Scientist: The target is a rhodanese-related sulfurtransferase from Mucilaginibacter.

Target sequence: MSLLTELLLSPGTVVVDVRSPEEFNSGHAEASINIPLNELNTRLEELKQMKNIILCCASGMRSQMASQLLKQYGIDCCDGGSWVTIKNYSMN

Starting nanobody: QLQLVESGGGLVQAGGSMRLSCAASGSISAKFSGWHRQAPGKQRELVAAIEGDLILYDDSVKGRFTISRDNTKNTVYLQMNSLKVEDTAVYYCARDDGSPWGPNYWGQGTQVTVSS

This is the structural model for those sequences.
Amino acid sequence: MSLLTELLLSPGTVVVDVRSPEEFNSGHAEASINIPLNELNTRLEELKQMKNIILCCASGMRSQMASQLLKQYGIDCCDGGSWVTIKNYSMN
Amino acid sequence: QLQLVESGGGLVQAGGSMRLSCAASGSISAKFSGWHRQAPGKQRELVAAIEGDLILYDDSVKGRFTISRDNTKNTVYLQMNSLKVEDTAVYYCARDDGSPWGPNYWGQGTQVTVSS
């Protein structure tokens, strides 16, 4: 069982999808929320109240940038990579 | 089809400057462009990234490196100033076109060697 899979099972974990709203509306992991990458720095107070943040996007590049950005603001988070991978873990 | 071609690498003395270029050979709508580097024996790390107007730098390069983009040439640049021996690495450009099933696009890498 991967570390990512264990975090997904933890109570209070929030999956944040950093893709555009159009991409999110076309398909996303169950129970994920959409905060587009270009909005993260304006929604830091909301993000700071989340216990366990897993970031995802299409291919993993935007979620890697998002993870690094949030950590620079002192917000713990995990880069979850592709939303499709997150969705597949959740379907089990 | 996107092909990424890096250029501008080479040997430079510490304190010097170098500019890397990453040109796309095809037409795409890229959402994300970034520069990664991998030093010998280390994991590849994200150095700088740009998406729209948002720019991120790793703390180790802030104030020394500048990422920029020329959309008319479909090219992304990394200007590296005040280079240090620890900046020695293979530098890769990367792009993400926002496709949920598409591959990440990576260049072949360009060697940057900083000598003391």
């Amino acid at each position: 069982m991967s570390l990512l899979t264990e975090l997904l099972l933890s109570p209070g974990t929030v999956v944040v999808d950093v893709r555009s709203p159009e991409e999110f509306n076309s398909g996303h992991a169950e129970a994920s929320i959409n905060i587009p990458l270009n909005e993260l720095n304006t929604r830091l107070e909301e993000l700071k109240q989340m216990k366990n943040i897993i970031l995802c996007c299409a291919s993993g590049m935007r979620s890697q940038m998002a993870s690094q950005l949030l950590k620079q603001y002192g917000i713990d988070c995990c880069d979850g990579g592709s939303w499709v991978t997150i969705k597949n873990y959740s379907m089990n | 089809q996107l092909q990424l071609v890096e250029s501008g690498g080479g040997l430079v003395q510490a304190g010097g400057s170098m500019r890397l270029s990453c040109a796309a050979s095809g037409s795409i709508s890229a959402k994300f462009s970034g520069w990664h580097r991998q030093a010998p024996g280390k994991q590849r790390e994200l150095v700088a990234a740009i998406e729209g107007d948002l720019i991120l730098y790793d703390d180790s390069v802030k104030g020394r490196f500048t990422i920029s983009r020329d959309n008319t040439k479909n090219t992304v640049y990394l200007q590296m100033n005040s280079l240090k021996v620890e900046d020695t690495a293979v530098y890769y450009c990367a792009r993400d076109d926002g496709s949920p099933w598409g591959p990440n696009y990576w260049g072949q890498g360009t060697q940057v060697t900083v000598s003391s």

All structures and binding effects here are predicted by computation, not measured in a laboratory.

Numbering each chain sequentially, the first variant combines A49G, L54V and D58N in the binder's CDR2. What happens?

Colleague: Ala49 rests on target Met65, Leu54 meets target Leu37 and Met65, and Asp58 hydrogen-bonds to target Gln68. The variant is predicted to bind worse. It has no reliable modelled pose, and the three effects cannot be separated, so the starting design remains the baseline.

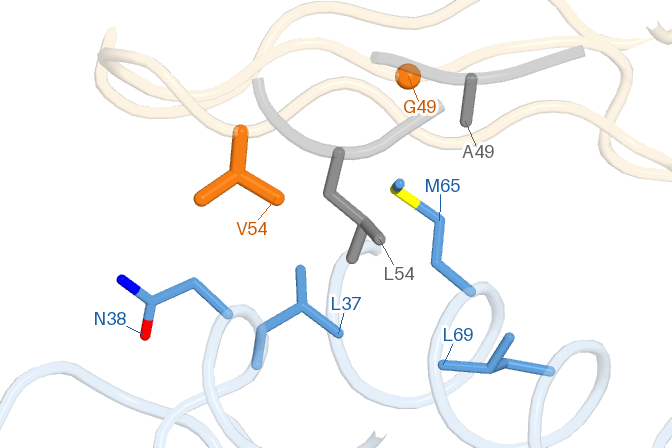
L54V and A49G near target Leu37, Asn38, Met65 and Leu69, with old side chains gray, new ones orange and target residues blue. Throughout, dashed lines are the polar contacts of just the one model drawn; a bond that most other predictions lack is treated as absent in the text.

Scientist: What about N104K in CDR3?

Colleague: Asn104 hydrogen-bonds to target Ser59 and lies against target Met61. With lysine, the nanobody is a poorer predicted binder. Its placement is uncertain, but a long, positive side chain may fit badly where a compact amide sat.

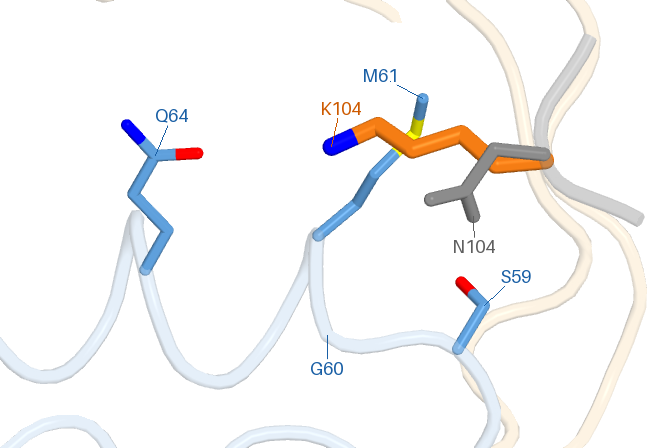
N104K overlaid on the baseline pose, with target Ser59, Gly60, Met61 and Gln64.

Scientist: And K31R, L54E and D96E together?

Colleague: Lys31 in CDR1 grazes target Glu23 and Arg62, while Leu54 covers target Leu37 and Met65. Asp96 in CDR3 hydrogen-bonds to target Ser59 and touches target Met61. This variant is predicted to bind far more weakly, and no dependable pose emerges. Placing a charge against hydrophobic side chains could be costly, though any of the three substitutions may contribute.

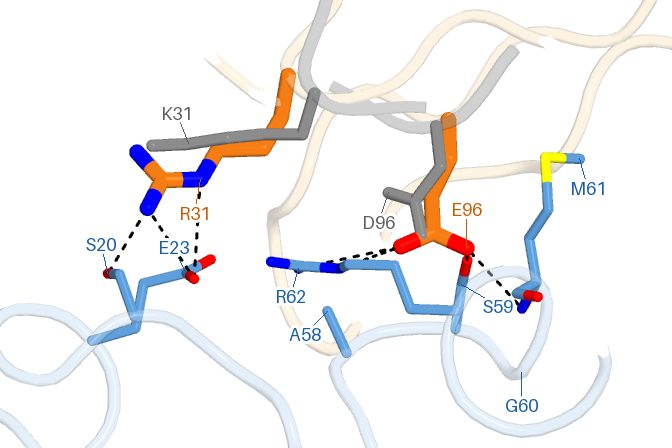
D96E and K31R with target residues including Glu23, Ser59, Met61 and Arg62.

Scientist: How does N104T fare?

Colleague: It replaces the same asparagine beside target Ser59 and Met61, and is predicted to bind much worse. The new contacts are unclear. Threonine can form hydrogen bonds, but its shorter, branched shape may not suit this spot.

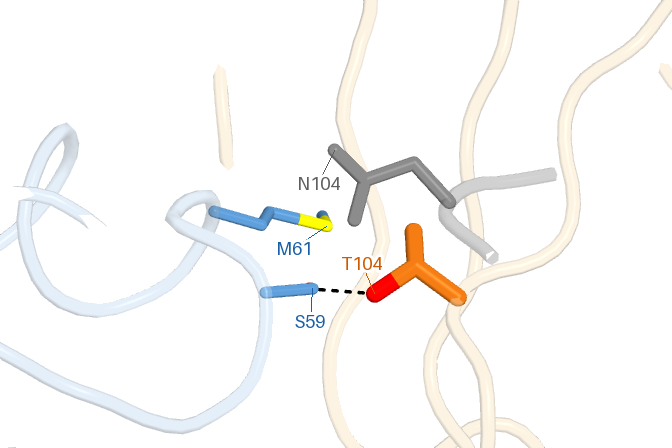
N104T beside target Ser59 and Met61.

Scientist: What does E51I do in CDR2?

Colleague: Glu51 lies against target Leu37 and Arg62. Isoleucine makes a far poorer predicted binder, with no convincing placement on the target. Perhaps a wholly nonpolar side chain that branches near the backbone is awkward on this partly charged surface.

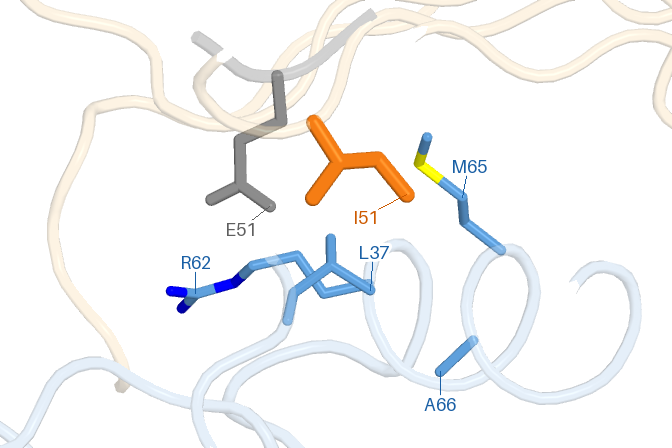
E51I overlaid on the baseline pose, with target Leu37, Arg62, Met65 and Ala66.

Scientist: And F32Y in CDR1?

Colleague: Phe32 sits against Met61, Arg62 and Met65 on a target helix. With tyrosine, the modelled interface improves, and this becomes the baseline. The ring keeps those partners, and binder Glu51 now also reaches target Met65. Tyrosine preserves aromatic packing while adding a polar tip, which may suit the surroundings, although no new hydrogen bond appears to explain the gain.

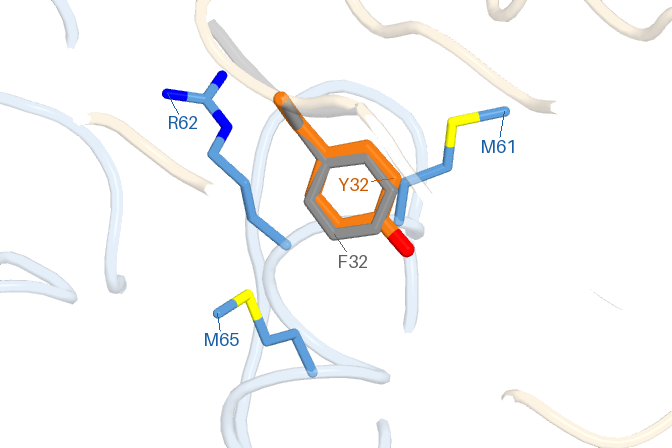
F32Y with target Met61, Arg62 and Met65.

Scientist: From there, what about E51D, L56V and D96E?

Colleague: Glu51 touches target Leu37, Arg62 and Met65, and Leu56 in CDR2 touches target Met65, Gln68 and Leu69. Asp96 meets target Ser59 and Met61 and, in this baseline, forms a salt bridge with target Arg62. The combination is predicted to bind far worse. Asp51 loses Arg62, and the binder's framework Leu46 loses Met65, although Val56 keeps its partners and Glu96 adds contacts, including a hydrogen bond to Ser59's backbone. The altered side-chain lengths may disturb the fit, but no single substitution can be blamed.

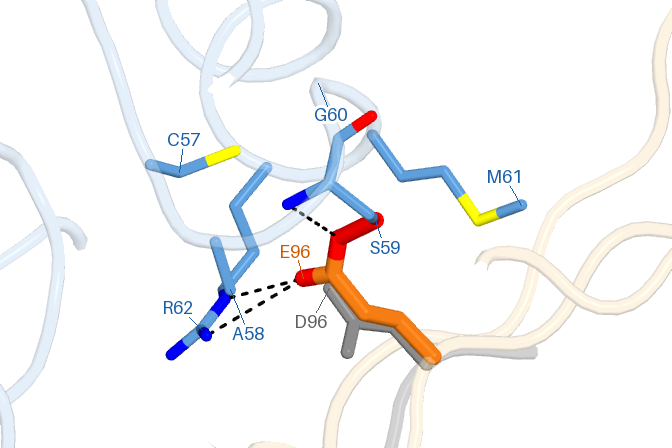
D96E with target residues including Ser59, Met61 and Arg62.

Scientist: What happens with L54V alone?

Colleague: Leu54 contacts target Leu37 and Met65. The valine variant is predicted to bind more tightly, so L54V joins F32Y in the baseline. Val54 keeps both contacts and adds target Asn38, while binder Asp59 gains a hydrogen bond to target Gln72. A smaller hydrophobic side chain may let CDR2 settle more comfortably. The first variant also contained L54V, which shows how a combination can hide a useful substitution.

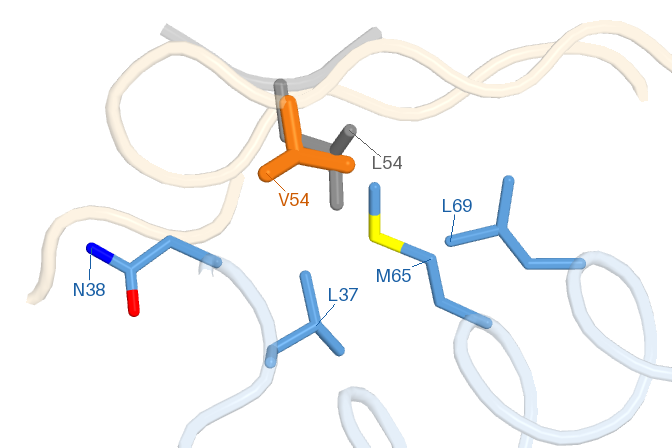
L54V with target Leu37, Asn38, Met65 and Leu69.

Scientist: How about L56A?

Colleague: Leu56 spans target Met65, Gln68 and Leu69. The modelled interface deteriorates sharply with alanine. Ala56 no longer reaches Gln68, and elsewhere binder Leu46 loses target Met65, binder Ala94 loses target Met61, and binder Asp96 loses its salt bridge to target Arg62. Leucine's bulk probably helps seat the whole binder along the helix.

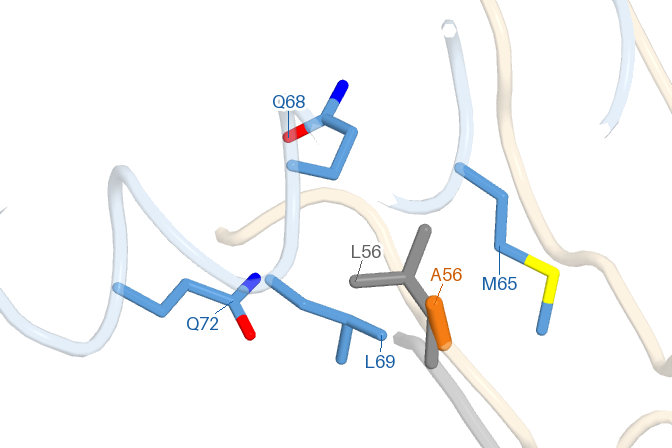
L56A with target Met65, Gln68, Leu69 and Gln72.

Scientist: What if V54L, L56S and N104D come together?

Colleague: Val54 touches target Leu37, Asn38 and Met65; Leu56 touches target Met65, Gln68 and Leu69; and Asn104 engages target Ser59 and Met61. The result is a much poorer predicted binder. Leu54 trades Asn38 for Leu69, and Asp104 keeps the asparagine's contacts. Target Gln68 now hydrogen-bonds to Ser56 and the backbone of binder Leu46 instead of binder Asp58. New hydrogen bonds may not repay the hydrophobic bulk lost at position 56, though that effect is not isolated here.

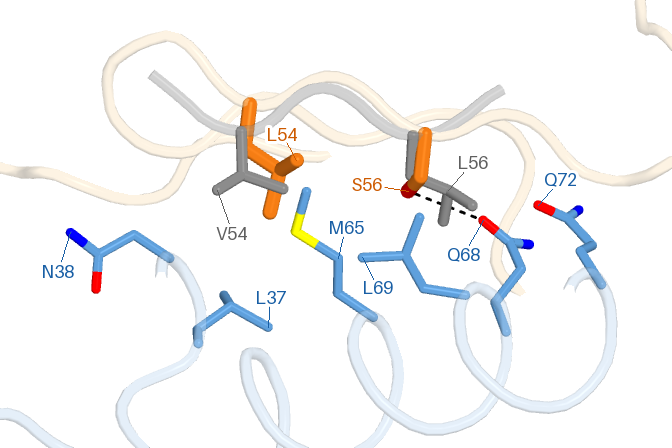
V54L and L56S with target Leu37, Asn38, Met65, Gln68, Leu69 and Gln72.

Scientist: And L56R?

Colleague: This again replaces the leucine lying on target Met65, Gln68 and Leu69. The nanobody is predicted to bind much more weakly. There is no trustworthy pose to inspect, but a long, charged arginine is plausibly a poor match for this largely hydrophobic patch.

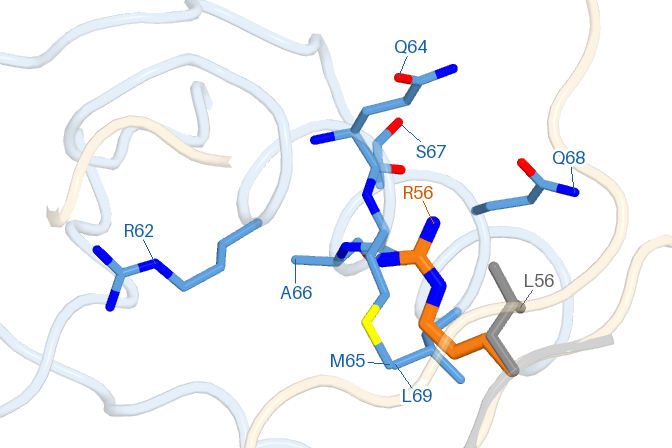
L56R overlaid on the baseline pose, with target residues including Met65, Gln68 and Leu69.

Scientist: What does E51Q change?

Colleague: In the current baseline, Glu51 rests against target Arg62 and Met65. Predicted binding is about the same, so the substitution is not carried forward. Gln51 keeps both contacts, suggesting that the negative charge matters little here, even beside an arginine.

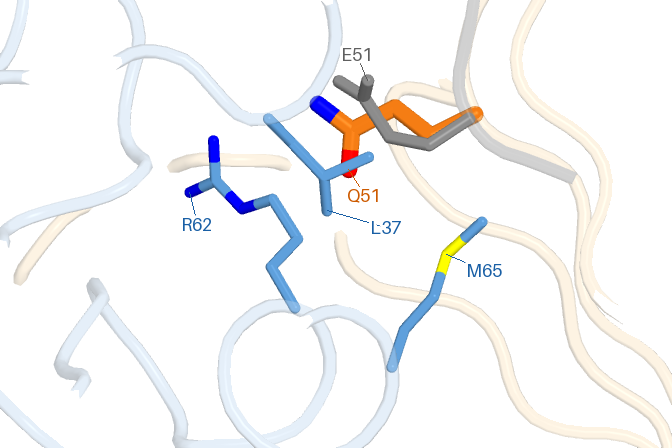
E51Q with target Leu37, Arg62 and Met65.

Scientist: How about Y57G in CDR2?

Colleague: Tyr57 hydrogen-bonds to target Gln72 through its backbone. The glycine variant is predicted to bind worse. That bond survives, so the contacts do not explain the result. Glycine's flexibility may loosen this stretch of the binder.

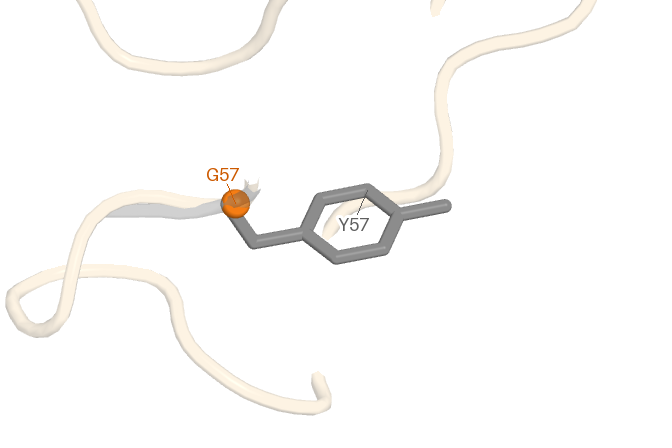
Y57G, with no target residue near enough to be drawn.

Scientist: What comes of E51Y with G98E and P103L in CDR3?

Colleague: Glu51 contacts target Arg62 and Met65, Gly98 only brushes target Glu23 and Arg62, and Pro103 has no consistent contact. This variant is predicted to bind better, and all three substitutions enter the baseline. Tyr51 keeps glutamate's partners and adds target Leu37 and Asn38, while binder Val54 lets go of Leu37. Glu98 sits near the like-charged Glu23, Leu103 skims target Ser59, and binder Asn104 now leans on Ser59 without hydrogen-bonding to it. The broad aromatic contact is a plausible source of the gain, but the credit belongs to the set.

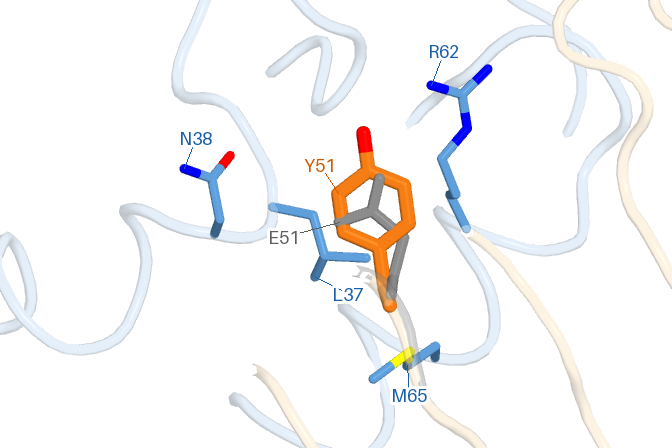
E51Y with target Leu37, Asn38, Arg62 and Met65.

Scientist: And Y105G in CDR3?

Colleague: Tyr105 makes only glancing contact with target Met61. Predicted binding is essentially unchanged, and the baseline keeps its tyrosine. Gly105 is just as peripheral, though binder Asn104 stops touching target Ser59. This ring seems to contribute little to the interface.

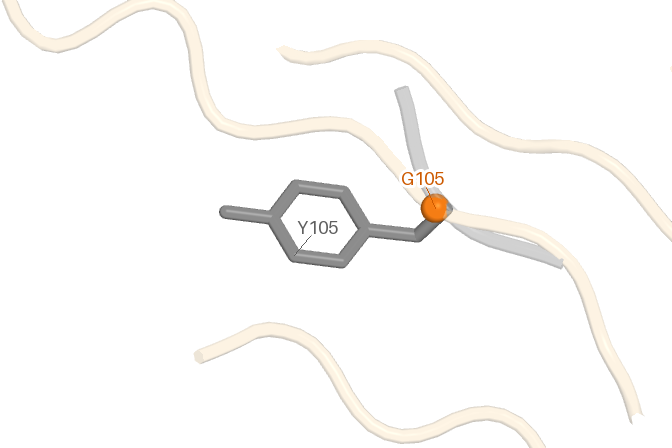
Y105G, with no target residue close enough to show.

Scientist: What about A94Y, also in CDR3?

Colleague: Ala94 sits against target Met61. With tyrosine, the modelled interface deteriorates. Tyr94 retains Met61 and adds a hydrogen bond to target Ser59, but binder Asn104 loses its packing against both. The large ring probably crowds out its neighbour.

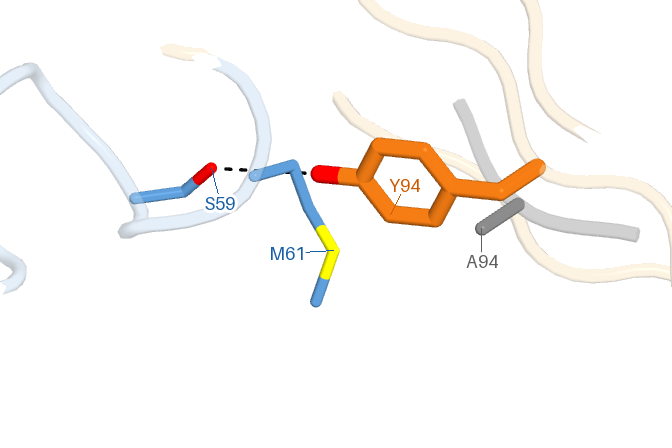
A94Y beside target Ser59 and Met61.

Scientist: How do Y51F, V54L and L56A fare together?

Colleague: Tyr51 covers target Leu37, Asn38, Arg62 and Met65; Val54 meets target Asn38 and Met65; and Leu56 meets target Met65, Gln68 and Leu69. The variant is predicted to bind more weakly. Phe51 and Ala56 keep those partners, while Leu54 leaves Met65 and touches target Leu37, Asn38 and Asn41. Binder Tyr57 gains a backbone hydrogen bond to Gln68, but binder Leu46 loses Met65, and binder Asp58 and Asp59 lose their bonds to target Gln68 and Gln72. The earlier single substitutions cast suspicion on positions 54 and 56, leaving the value of Tyr51's hydroxyl unresolved.

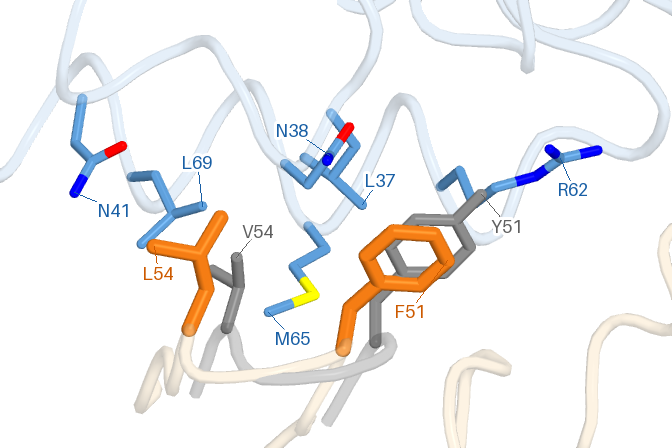
Y51F and V54L with target Leu37, Asn38, Asn41, Arg62, Met65 and Leu69.

Scientist: Which design is best overall?

Colleague: The baseline carrying F32Y, E51Y, L54V, G98E and P103L. It is predicted to bind far better than the starting nanobody, and its interface is modelled with confidence.

Final sequence: QLQLVESGGGLVQAGGSMRLSCAASGSISAKYSGWHRQAPGKQRELVAAIYGDVILYDDSVKGRFTISRDNTKNTVYLQMNSLKVEDTAVYYCARDDESPWGLNYWGQGTQVTVSS

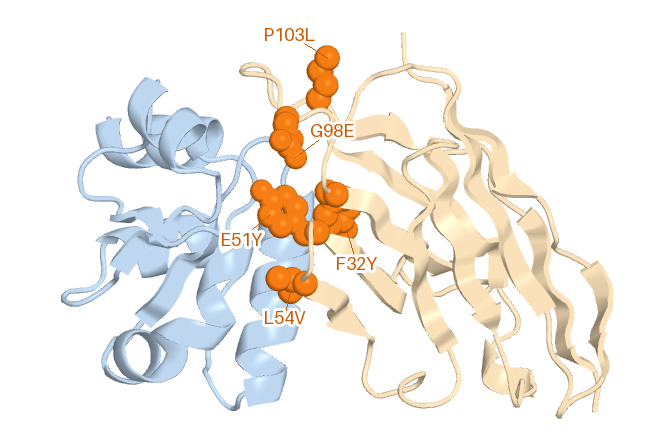
The whole final complex, with the target pale blue, the binder pale orange and side chains that differ from the start as orange spheres.

Scientist: So what does this target want from a binder?

Colleague: The predictions favor close packing around target Met61 and Met65. On the binder, that means tyrosine at 32, a compact valine at 54 and leucine's hydrophobic bulk at 56, supported by Leu46, Ala49 and Trp106. Position 51 does not appear to need a charge, and tyrosine there spans target Leu37, Asn38, Arg62 and Met65, although its benefit is seen only alongside G98E and P103L. Beside target Ser59 and Met61, the preference is for a small alanine at binder position 94 and asparagine at 104.

Polar contacts border this core in the best model. Binder Asp96 engages target Ser59 and Arg62, while binder Asp58, Asp59 and the backbones of Leu46 and Tyr57 hold target Gln68 and Gln72.

The predictions argue against shrinking or charging binder position 56, and against isoleucine at 51, glycine at 57, tyrosine at 94, and lysine or threonine at 104. They also suggest that an extra hydrogen bond is worth little when it comes at the expense of the surrounding packing.